# Antibody Fv design against a MazG-like protein

The target was a bacterial NTP pyrophosphohydrolase MazG-like domain-containing protein: MDFQTIVTKAVGIRNKYSELEKKKYGKEWTKEQVMEGFVGDVGDLMKLVMSKSGIRNIDNVDEKLAHELSDCFWCVIVLAQKYGVNLEEAFMKSMEELEKRIAVETTA

The starting Fv (chains numbered sequentially, with H: for heavy, L: for light and no prefix for target residues): VH: QVQLQQSGTELVMPGASVKMSCKASGYTFAHDPSHWVKQRPGQGLEWIGSIIIGDGEASHNEKFKGKATLTVDESSSTAYMQLSSLTSEDSAVYFCSRERPPKDAMEYWGQGTSVTVSS VL: DIVLTQSPAILSVSPGERVSFSCRASQNVDNLLHWYQQRTNESPRLIIKYVSRSESGIPSRFSGSGSGTDFTLSINSVESEDIADYYCQQAYELPETFGGGTKLELK

The two are predicted to dock like this:
């Protein structure tokens, strides 16, 4: 499965939610509201990470962790789309820059 | 984490109005829908309506149009519900709740406000 | 309005038994079906959202299933702390509606 297929599926789900939001509230979520949801998802992820380290006791932690990581991933993809960012391209460029920096520091 | 604190118990006379509040604290967002739910003693849950804190857009259950008026104060993250023309049928516990759309249901609930309409 | 019919009205069971709560919608609600637990004199508590997704902190013995119009909440081994009323709720269209509830009690 290539990354564009993942993006297409993620955006499709966002579009379904937008239709429900219009039906219920008369308008869809803004990109700022999507970001607010993402912050909430990150908080939930933190609780699950703390459970894995033994700080909290949460049943089914592995399944819940997988779901929450997936939700966070979805949020990042949706935000990138809403801000006109080609996420795959930006990611690959960032990784190439980091590789170059690491190589310079290793040869020093 | 959101915590919802509702205003205290109300004992009121028939025909009067009452206005109750639901104040959110913790990590709150202006666009979270705030819901109001009625529960008569020994009965189930009944959705009254919802309002968006950040813009004041309200949706009501048709059954409660004219009975319940929903408002907000965005600066204090407080939702309000006013019940008018009270009768014994309005004696109930009223809960507020918040969701974070689009993925969350009513995740956060207040402790409830008990309204008793005297005979 | 979408009517949610919960059955049975009361479930009486012994500790350790498996129980199932039924919720039937009068029309398709997709996966926008949520379950709440309410213990005596407490506020409702969200336990399962979107049919089958349990909240953090909810014991693994709780699970949800179903689609479209027929939904089930299950507890695979009932414990005394599970004694409560259980409600399904649809968020597919306005007005949002709850089922009439099912009371879980111990024999």
């Amino acid at each position: 499965m290539d990354f564009q297929t993942i993006v297409t599926k993620a955006v499709g789900i966002r579009n379904k939610y937008s239709e429900l939001e219009k039906k219920k509230y008369g308008k869809e979520w803004t990109k700022e509201q999507v970001m607010e949801g993402f912050v909430g998802d990150v908080g939930d992820l933190m609780k699950l990470v703390m459970s894995k380290s033994g700080i909290r006791n949460i049943d089914n932690v592995d399944e819940k962790l997988a779901h929450e990581l997936s939700d966070c991933f979805w949020c990042v993809i949706v935000l990138a789309q809403k801000y006109g960012v080609n996420l795959e391209e930006a990611f690959m460029k960032s990784m190439e820059e980091l590789e170059k920096r690491i190589a310079v520091e290793t040869t020093a | 984490q959101v915590q919802l604190q509702q205003s205290g118990t109300e004992l009121v006379m028939p025909g009067a109005s009452v206005k109750m509040s639901c104040k959110a604290s913790g990590y709150t967002f202006a666009h979270d829908p705030s819901h109001w739910v009625k529960q008569r003693p020994g009965q189930g849950l009944e959705w009254i309506g919802s309002i968006i804190i950040g813009d004041g857009e309200a949706s009501h259950n048709e059954k409660f149009k004219g009975k319940a008026t929903l408002t907000v104060d965005e600066s204090s993250s407080t939702a309000y519900m006013q019940l008018s023309s009270l009768t014994s049928e309005d004696s109930a516990v009223y809960f507020c709740s918040r969701e974070r759309p689009p993925k969350d249901a009513m995740e956060y609930w207040g402790q409830g406000t008990s309204v008793t309409v005297s005979s | 309005d979408i009517v949610l019919t919960q059955s049975p009205a009361i479930l009486s069971v012994s500790p350790g038994e498996r129980v199932s709560f039924s919720c039937r919608a009068s029309q398709n609600v997709d996966n926008l079906l949520h379950w709440y637990q309410q213990r005596t004199n407490e506020s409702p508590r969200l336990i399962i959202k979107y049919v089958s997704r349990s909240e953090s902190g909810i014991p693994s013995r709780f699970s949800g299933s179903g689609s479209g119009t027929d939904f089930t909440l299950s507890i695979n081994s009932v414990e005394s702390e599970d004694i409560a009323d259980y409600y399904c709720q649809q968020a597919y269209e306005l007005p949002e509606t709850f089922g009439g509830g099912t009371k879980l009690e111990l024999k």

All structures and binding outcomes here were predicted by computation; none were measured.

Step 1. In a word, the prediction for H:P33I/L:L94H was better. The starting design had no reliably placed complex, so there were no earlier contacts to compare. H:I33 lay against target Y25 and W29, an aliphatic group meeting aromatic rings, while L:H94 contacted K24 and Y25 and hydrogen-bonded to the K24 backbone. Either could have supplied the gain, and the pair became the baseline.

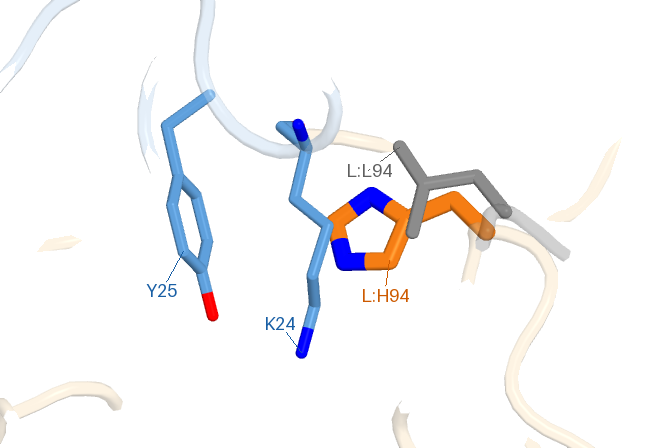
L:L94H beside target K24 and Y25, with the old side chain in gray, the new one in orange and target residues in blue. Dashes in these pictures mark polar contacts in a single prediction; the text goes by what most predictions agree on, which may be fewer bonds.

Step 2. With L:E55L/L:E93Y, the complex was predicted to be less stable. L:E55 had made a backbone hydrogen bond to target K64, and L:E93 had grazed K23 and K24. The variant could not be placed with confidence. Removing acidic groups near these lysines may have cost electrostatic attraction. The baseline stood.

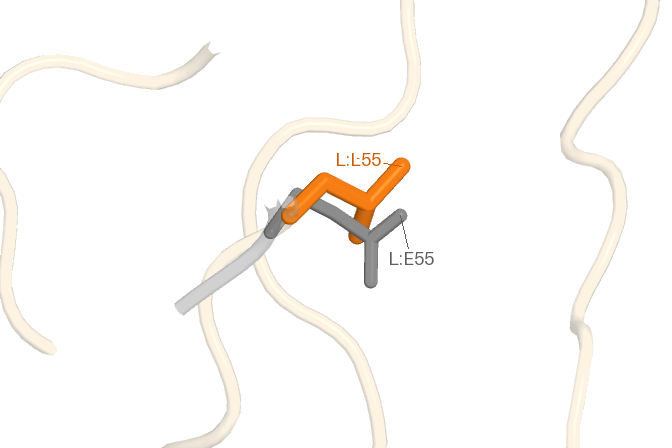
L:E55L, with no target residue near enough to draw.

Step 3. Once it carried H:E99Q/H:P102M, the binder was predicted to bind far more tightly. H:P102 had reached only target W74, whereas methionine also met R14, W29, V34 and G37. H:Q99 skimmed Y25 just as the glutamate had. Nearby, H:P101 shifted from W29 to E36 and H:K103 left Y17 and W74, while L:Y92 gained L20. A flexible nonpolar chain filling a tryptophan-lined site was the likeliest explanation, though it was not tested alone. Both mutations were kept.

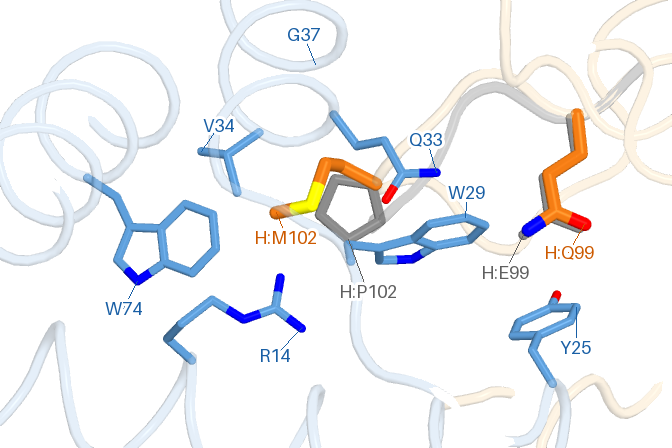
H:P102M/H:E99Q with target R14, Y25, W29, Q33, V34, G37 and W74.

Step 4. The computed effect of H:F29Y/H:I52W was best summed up as neutral. H:Y29 kept the phenylalanine's contacts with target E36 and G40 but lost V39. H:W52 added Y25 and K27 to the isoleucine's contact with W29. Gains and losses may have cancelled, or the added surface may have been worth little. Neither mutation was retained.

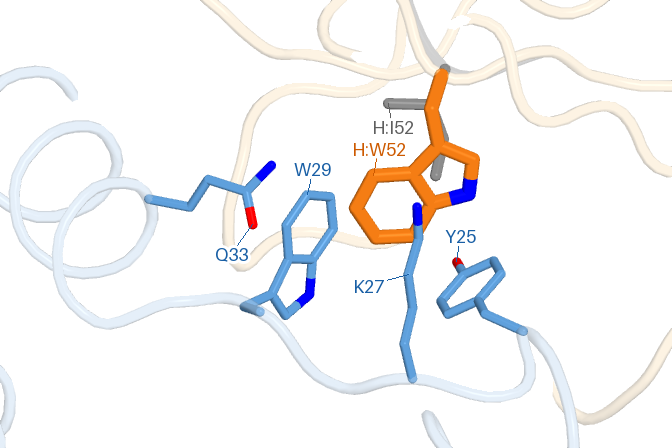
H:I52W with target Y25, K27, W29 and Q33.

Step 5. When the binder acquired L:R53G/L:A91N, the modelled complex became far less stable. L:R53 had rested against target H67 and formed a salt bridge with D71, and glycine held no lasting contact. L:N91 preserved the alanine's backbone hydrogen bond to K24, which pointed to the missing arginine as the probable cause. The baseline was unchanged.

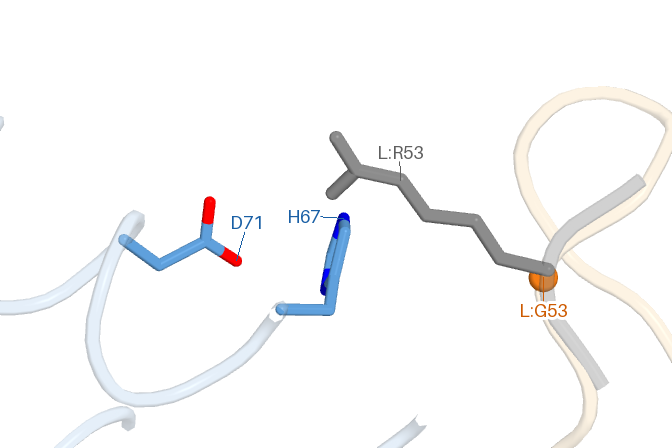
L:R53G with target H67 and D71.

Step 6. The H:R100M/H:K103S variant was expected to bind more loosely. H:R100 had lain over target G40, hydrogen-bonded to its backbone and paired with D44, while H:K103 had paired with D41. Neither replacement engaged the target consistently. This acidic stretch of helix appeared to need positive partners, and both basic residues stayed.

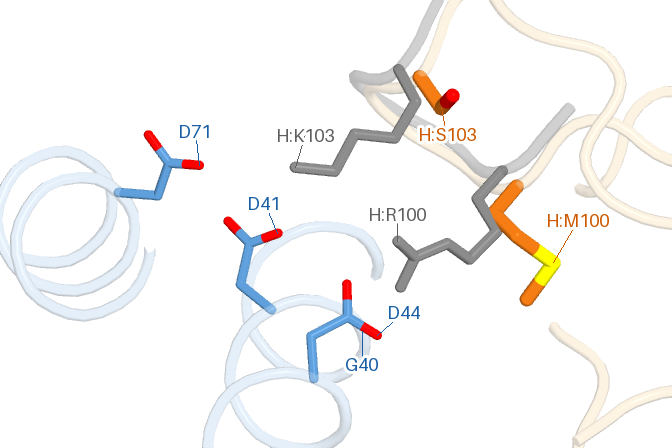
H:R100M/H:K103S with target G40, D41, D44 and D71.

Step 7. For H:D104T/L:S56F, the one-word forecast was better. L:S56 had only brushed target I58 and K64, but phenylalanine settled against both, along with D44, K47 and L48. Leucine, isoleucine and the hydrocarbon stems of lysines plausibly made a good seat for a ring. H:T104 gave up the aspartate's marginal contact with K24, and its share of the gain was unknown. Both entered the baseline.

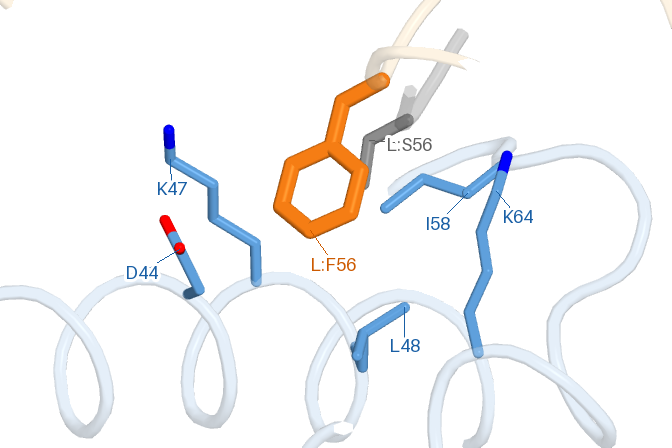
L:S56F with target D44, K47, L48, I58 and K64.

Step 8. Given L:S54D/L:F56S, the complex was computed to be less stable. L:D54 traded the serine's hydrogen bond to target K64 for one to N60, while still lying against K64. Restoring L:S56 reduced the ring's broad footprint to a faint touch on K64, supporting the idea that the phenylalanine mattered. The variant was dropped.

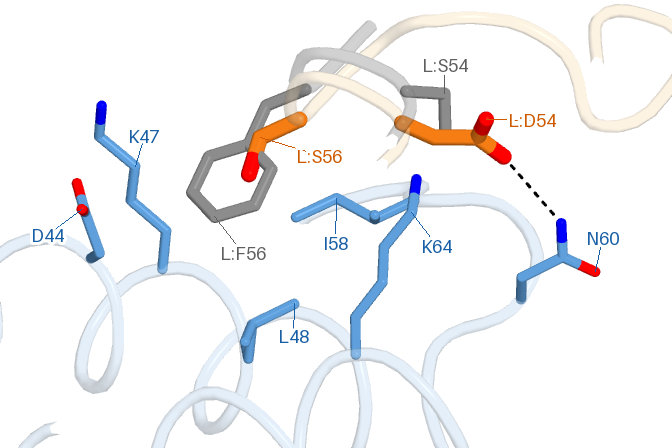
L:F56S/L:S54D with target D44, K47, L48, I58, N60 and K64.

Step 9. With L:F56P/L:E96D in place, predicted binding was looser. L:D96 kept the glutamate's salt bridge with target K24, but proline scarcely reached K64 and lost the rest of the ring's site. A hydrogen bond to K64 also passed from L:S54 to the L:E55 backbone. Proline was probably too compact to substitute for phenylalanine, and the baseline held.

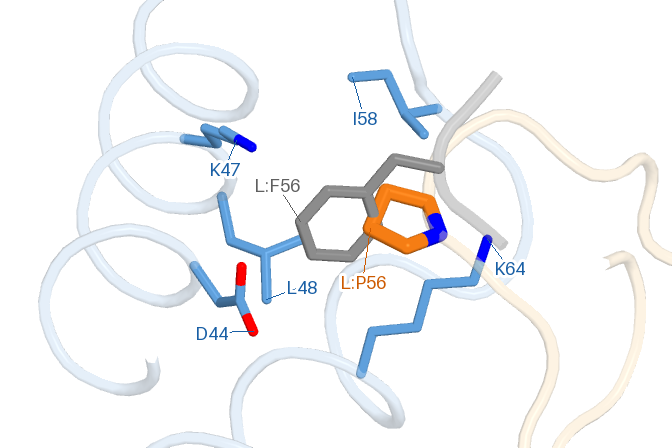
L:F56P with target D44, K47, L48, I58 and K64.

Step 10. The predicted verdict on H:I53M/L:N31D came down to one word, better. Neither position had a persistent target contact before or after mutation, so the contacts did not explain the gain. Both mutations were carried forward.

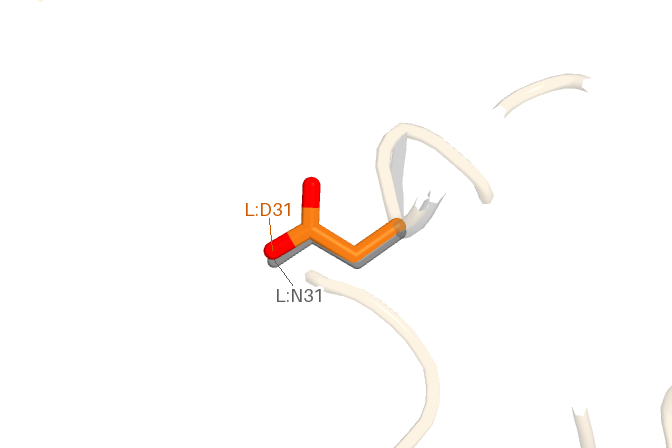
L:N31D, with no target residue near enough to draw.

Step 11. After the binder took on H:F29H/L:H94M, the complex was expected to be less stable. H:H29 retained target E36 and V39 but lost G40, and L:M94 stayed against K24 and Y25 without the histidine's hydrogen bond. The backbone bond from H:A30 to E36 also vanished, as did the contact of H:M102 with Q33. Either mutation could have been responsible, and neither was kept.

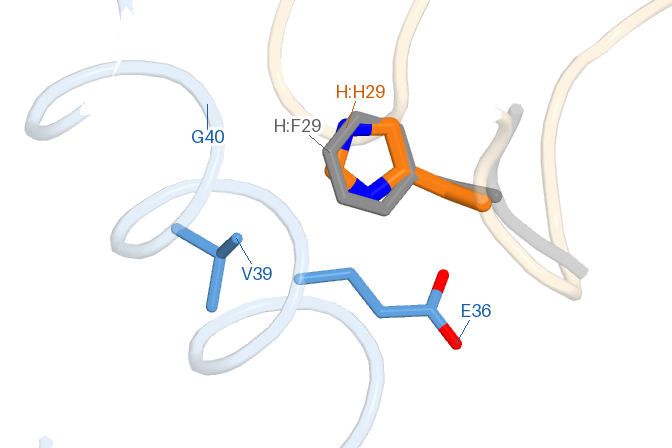
H:F29H with target E36, V39 and G40.

Step 12. Once H:F29R/L:H94N was introduced, the modelled binder held the target more loosely. H:R29 kept only target E36, losing V39 and G40. L:N94 preserved the hydrogen bond to K24 but lost Y25. Among other shifts, H:A30 again lost its bond to E36, suggesting that histidine and arginine both seated this loop less well than H:F29. The baseline remained.

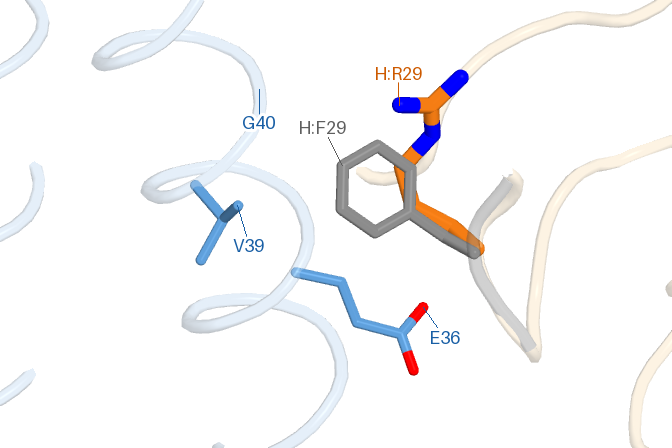
H:F29R with target E36, V39 and G40.

Step 13. Neutral was the word for the predicted effect of H:A30L/L:Y92E. H:L30 made the same backbone hydrogen bond to target E36 as alanine. L:E92 exchanged the tyrosine's contact with L20 for a salt bridge and backbone hydrogen bond to K23. Meanwhile L:L32 picked up L20 and L:R53 paired with D71, so the changes may have balanced out. The pair was not adopted.

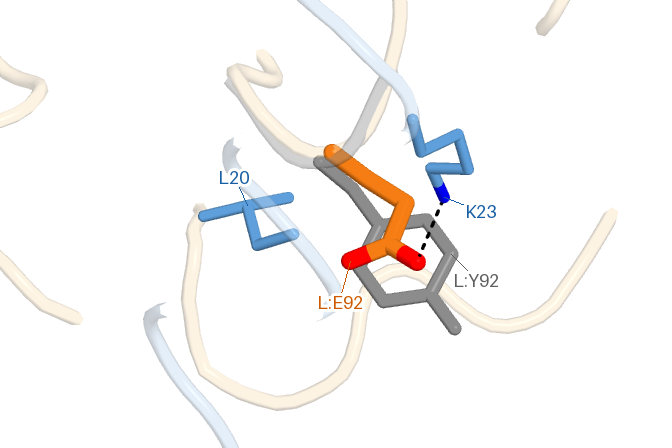
L:Y92E with target L20 and K23.

Step 14. With H:P101E/L:F56I, the complex was predicted to be far less stable. H:P101 had rested on target E36, whereas glutamate met W29 and brought its negative charge close to D41. L:I56 kept only L48 from the ring's site, and H:A30 and H:H31 lost their backbone bonds to E36. Charge repulsion and poorer packing probably both contributed. The variant was set aside.

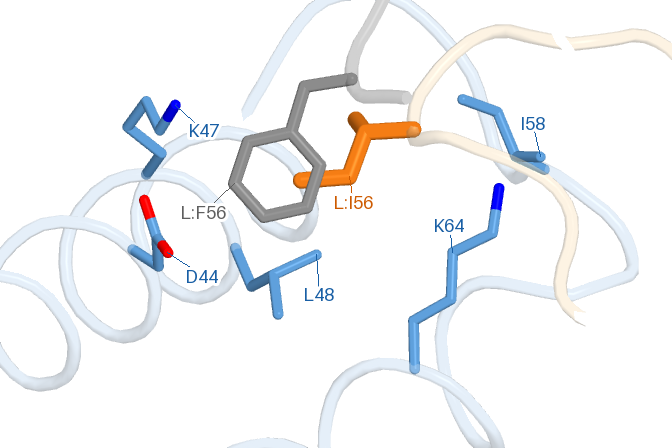
L:F56I with target D44, K47, L48, I58 and K64.

Step 15. Carrying H:Y27N/L:H94F, the binder was expected to bind about as before. H:N27 lost the tyrosine's contact with target V39. L:F94 lay against K24 and Y25 as histidine had, but lacked its hydrogen bond. That bond therefore seemed dispensable, at least when a ring remained, as did the H:Y27 contact. The baseline was retained.

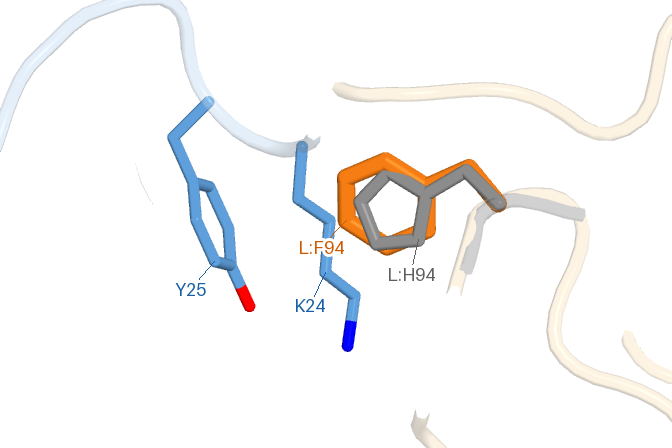
L:H94F with target K24 and Y25.

Step 16. When the binder acquired L:E55D/L:A91W, the modelled complex was about as stable as before. L:D55 turned a glancing contact with target K64 into a backbone hydrogen bond. L:W91 kept the alanine's backbone bond to K24 and added packing against L20 and K24. There was apparently room for a large ring, but no net reward, and neither mutation was taken forward.

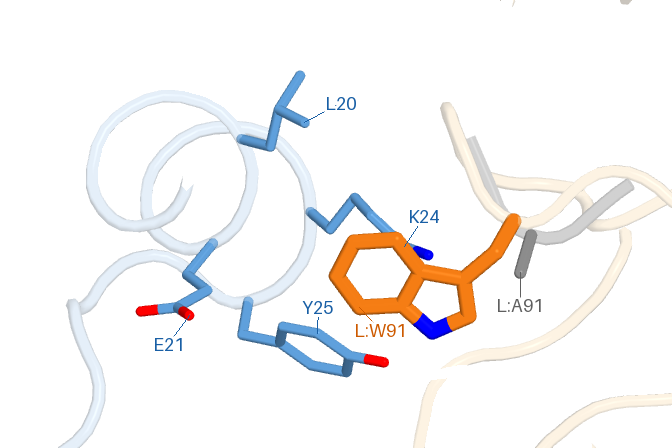
L:A91W with target L20, E21, K24 and Y25.

The best design was the baseline set at step 10, carrying H:P33I/H:I53M/H:E99Q/H:P102M/H:D104T and L:N31D/L:S56F/L:L94H. It was predicted to bind far better than the start, and its interface was modelled with confidence.

Final sequence: VH: QVQLQQSGTELVMPGASVKMSCKASGYTFAHDISHWVKQRPGQGLEWIGSIIMGDGEASHNEKFKGKATLTVDESSSTAYMQLSSLTSEDSAVYFCSRQRPMKTAMEYWGQGTSVTVSS VL: DIVLTQSPAILSVSPGERVSFSCRASQNVDDLLHWYQQRTNESPRLIIKYVSRSEFGIPSRFSGSGSGTDFTLSINSVESEDIADYYCQQAYEHPETFGGGTKLELK

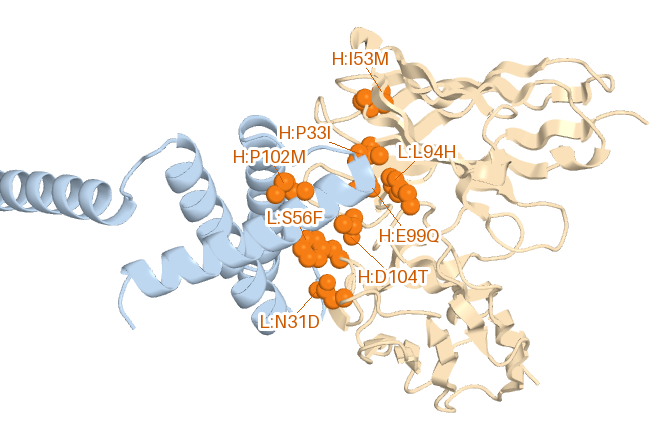
The whole final complex, with the target in pale blue, the binder in pale orange and side chains that differ from the start as orange spheres.

The predictions favored two hydrophobic anchors, although mutations always came in pairs and individual roles remained inferences. One was a long, flexible side chain, H:M102, among target W29, V34, G37 and W74. The other was an aromatic ring, L:F56, against K47, L48, I58 and K64. Around them, the models favored complementary charges: H:R100 and H:K103 facing D44 and D41, and L:R53 beside H67, pairing with D71 in some structures. Acidic H:D55 and H:E57 met K27, though they were never varied, and L:E96 met K24.

The preferred supporting contacts were nonpolar or aromatic, with H:F29 over V39 and G40, H:I33 against Y25 and W29, and histidine or phenylalanine at L:94. Backbone hydrogen bonds from H:A30 and H:H31 to E36 also looked worth preserving.

The predictions argued against serine, proline or isoleucine at L:56, histidine or arginine at H:29, an acid at H:101 near D41, stripping the basic contact residues, and removing the acids at L:55 and L:93 together. Variants with extra bulk at H:52 or L:91 touched more of the target without improving predicted binding.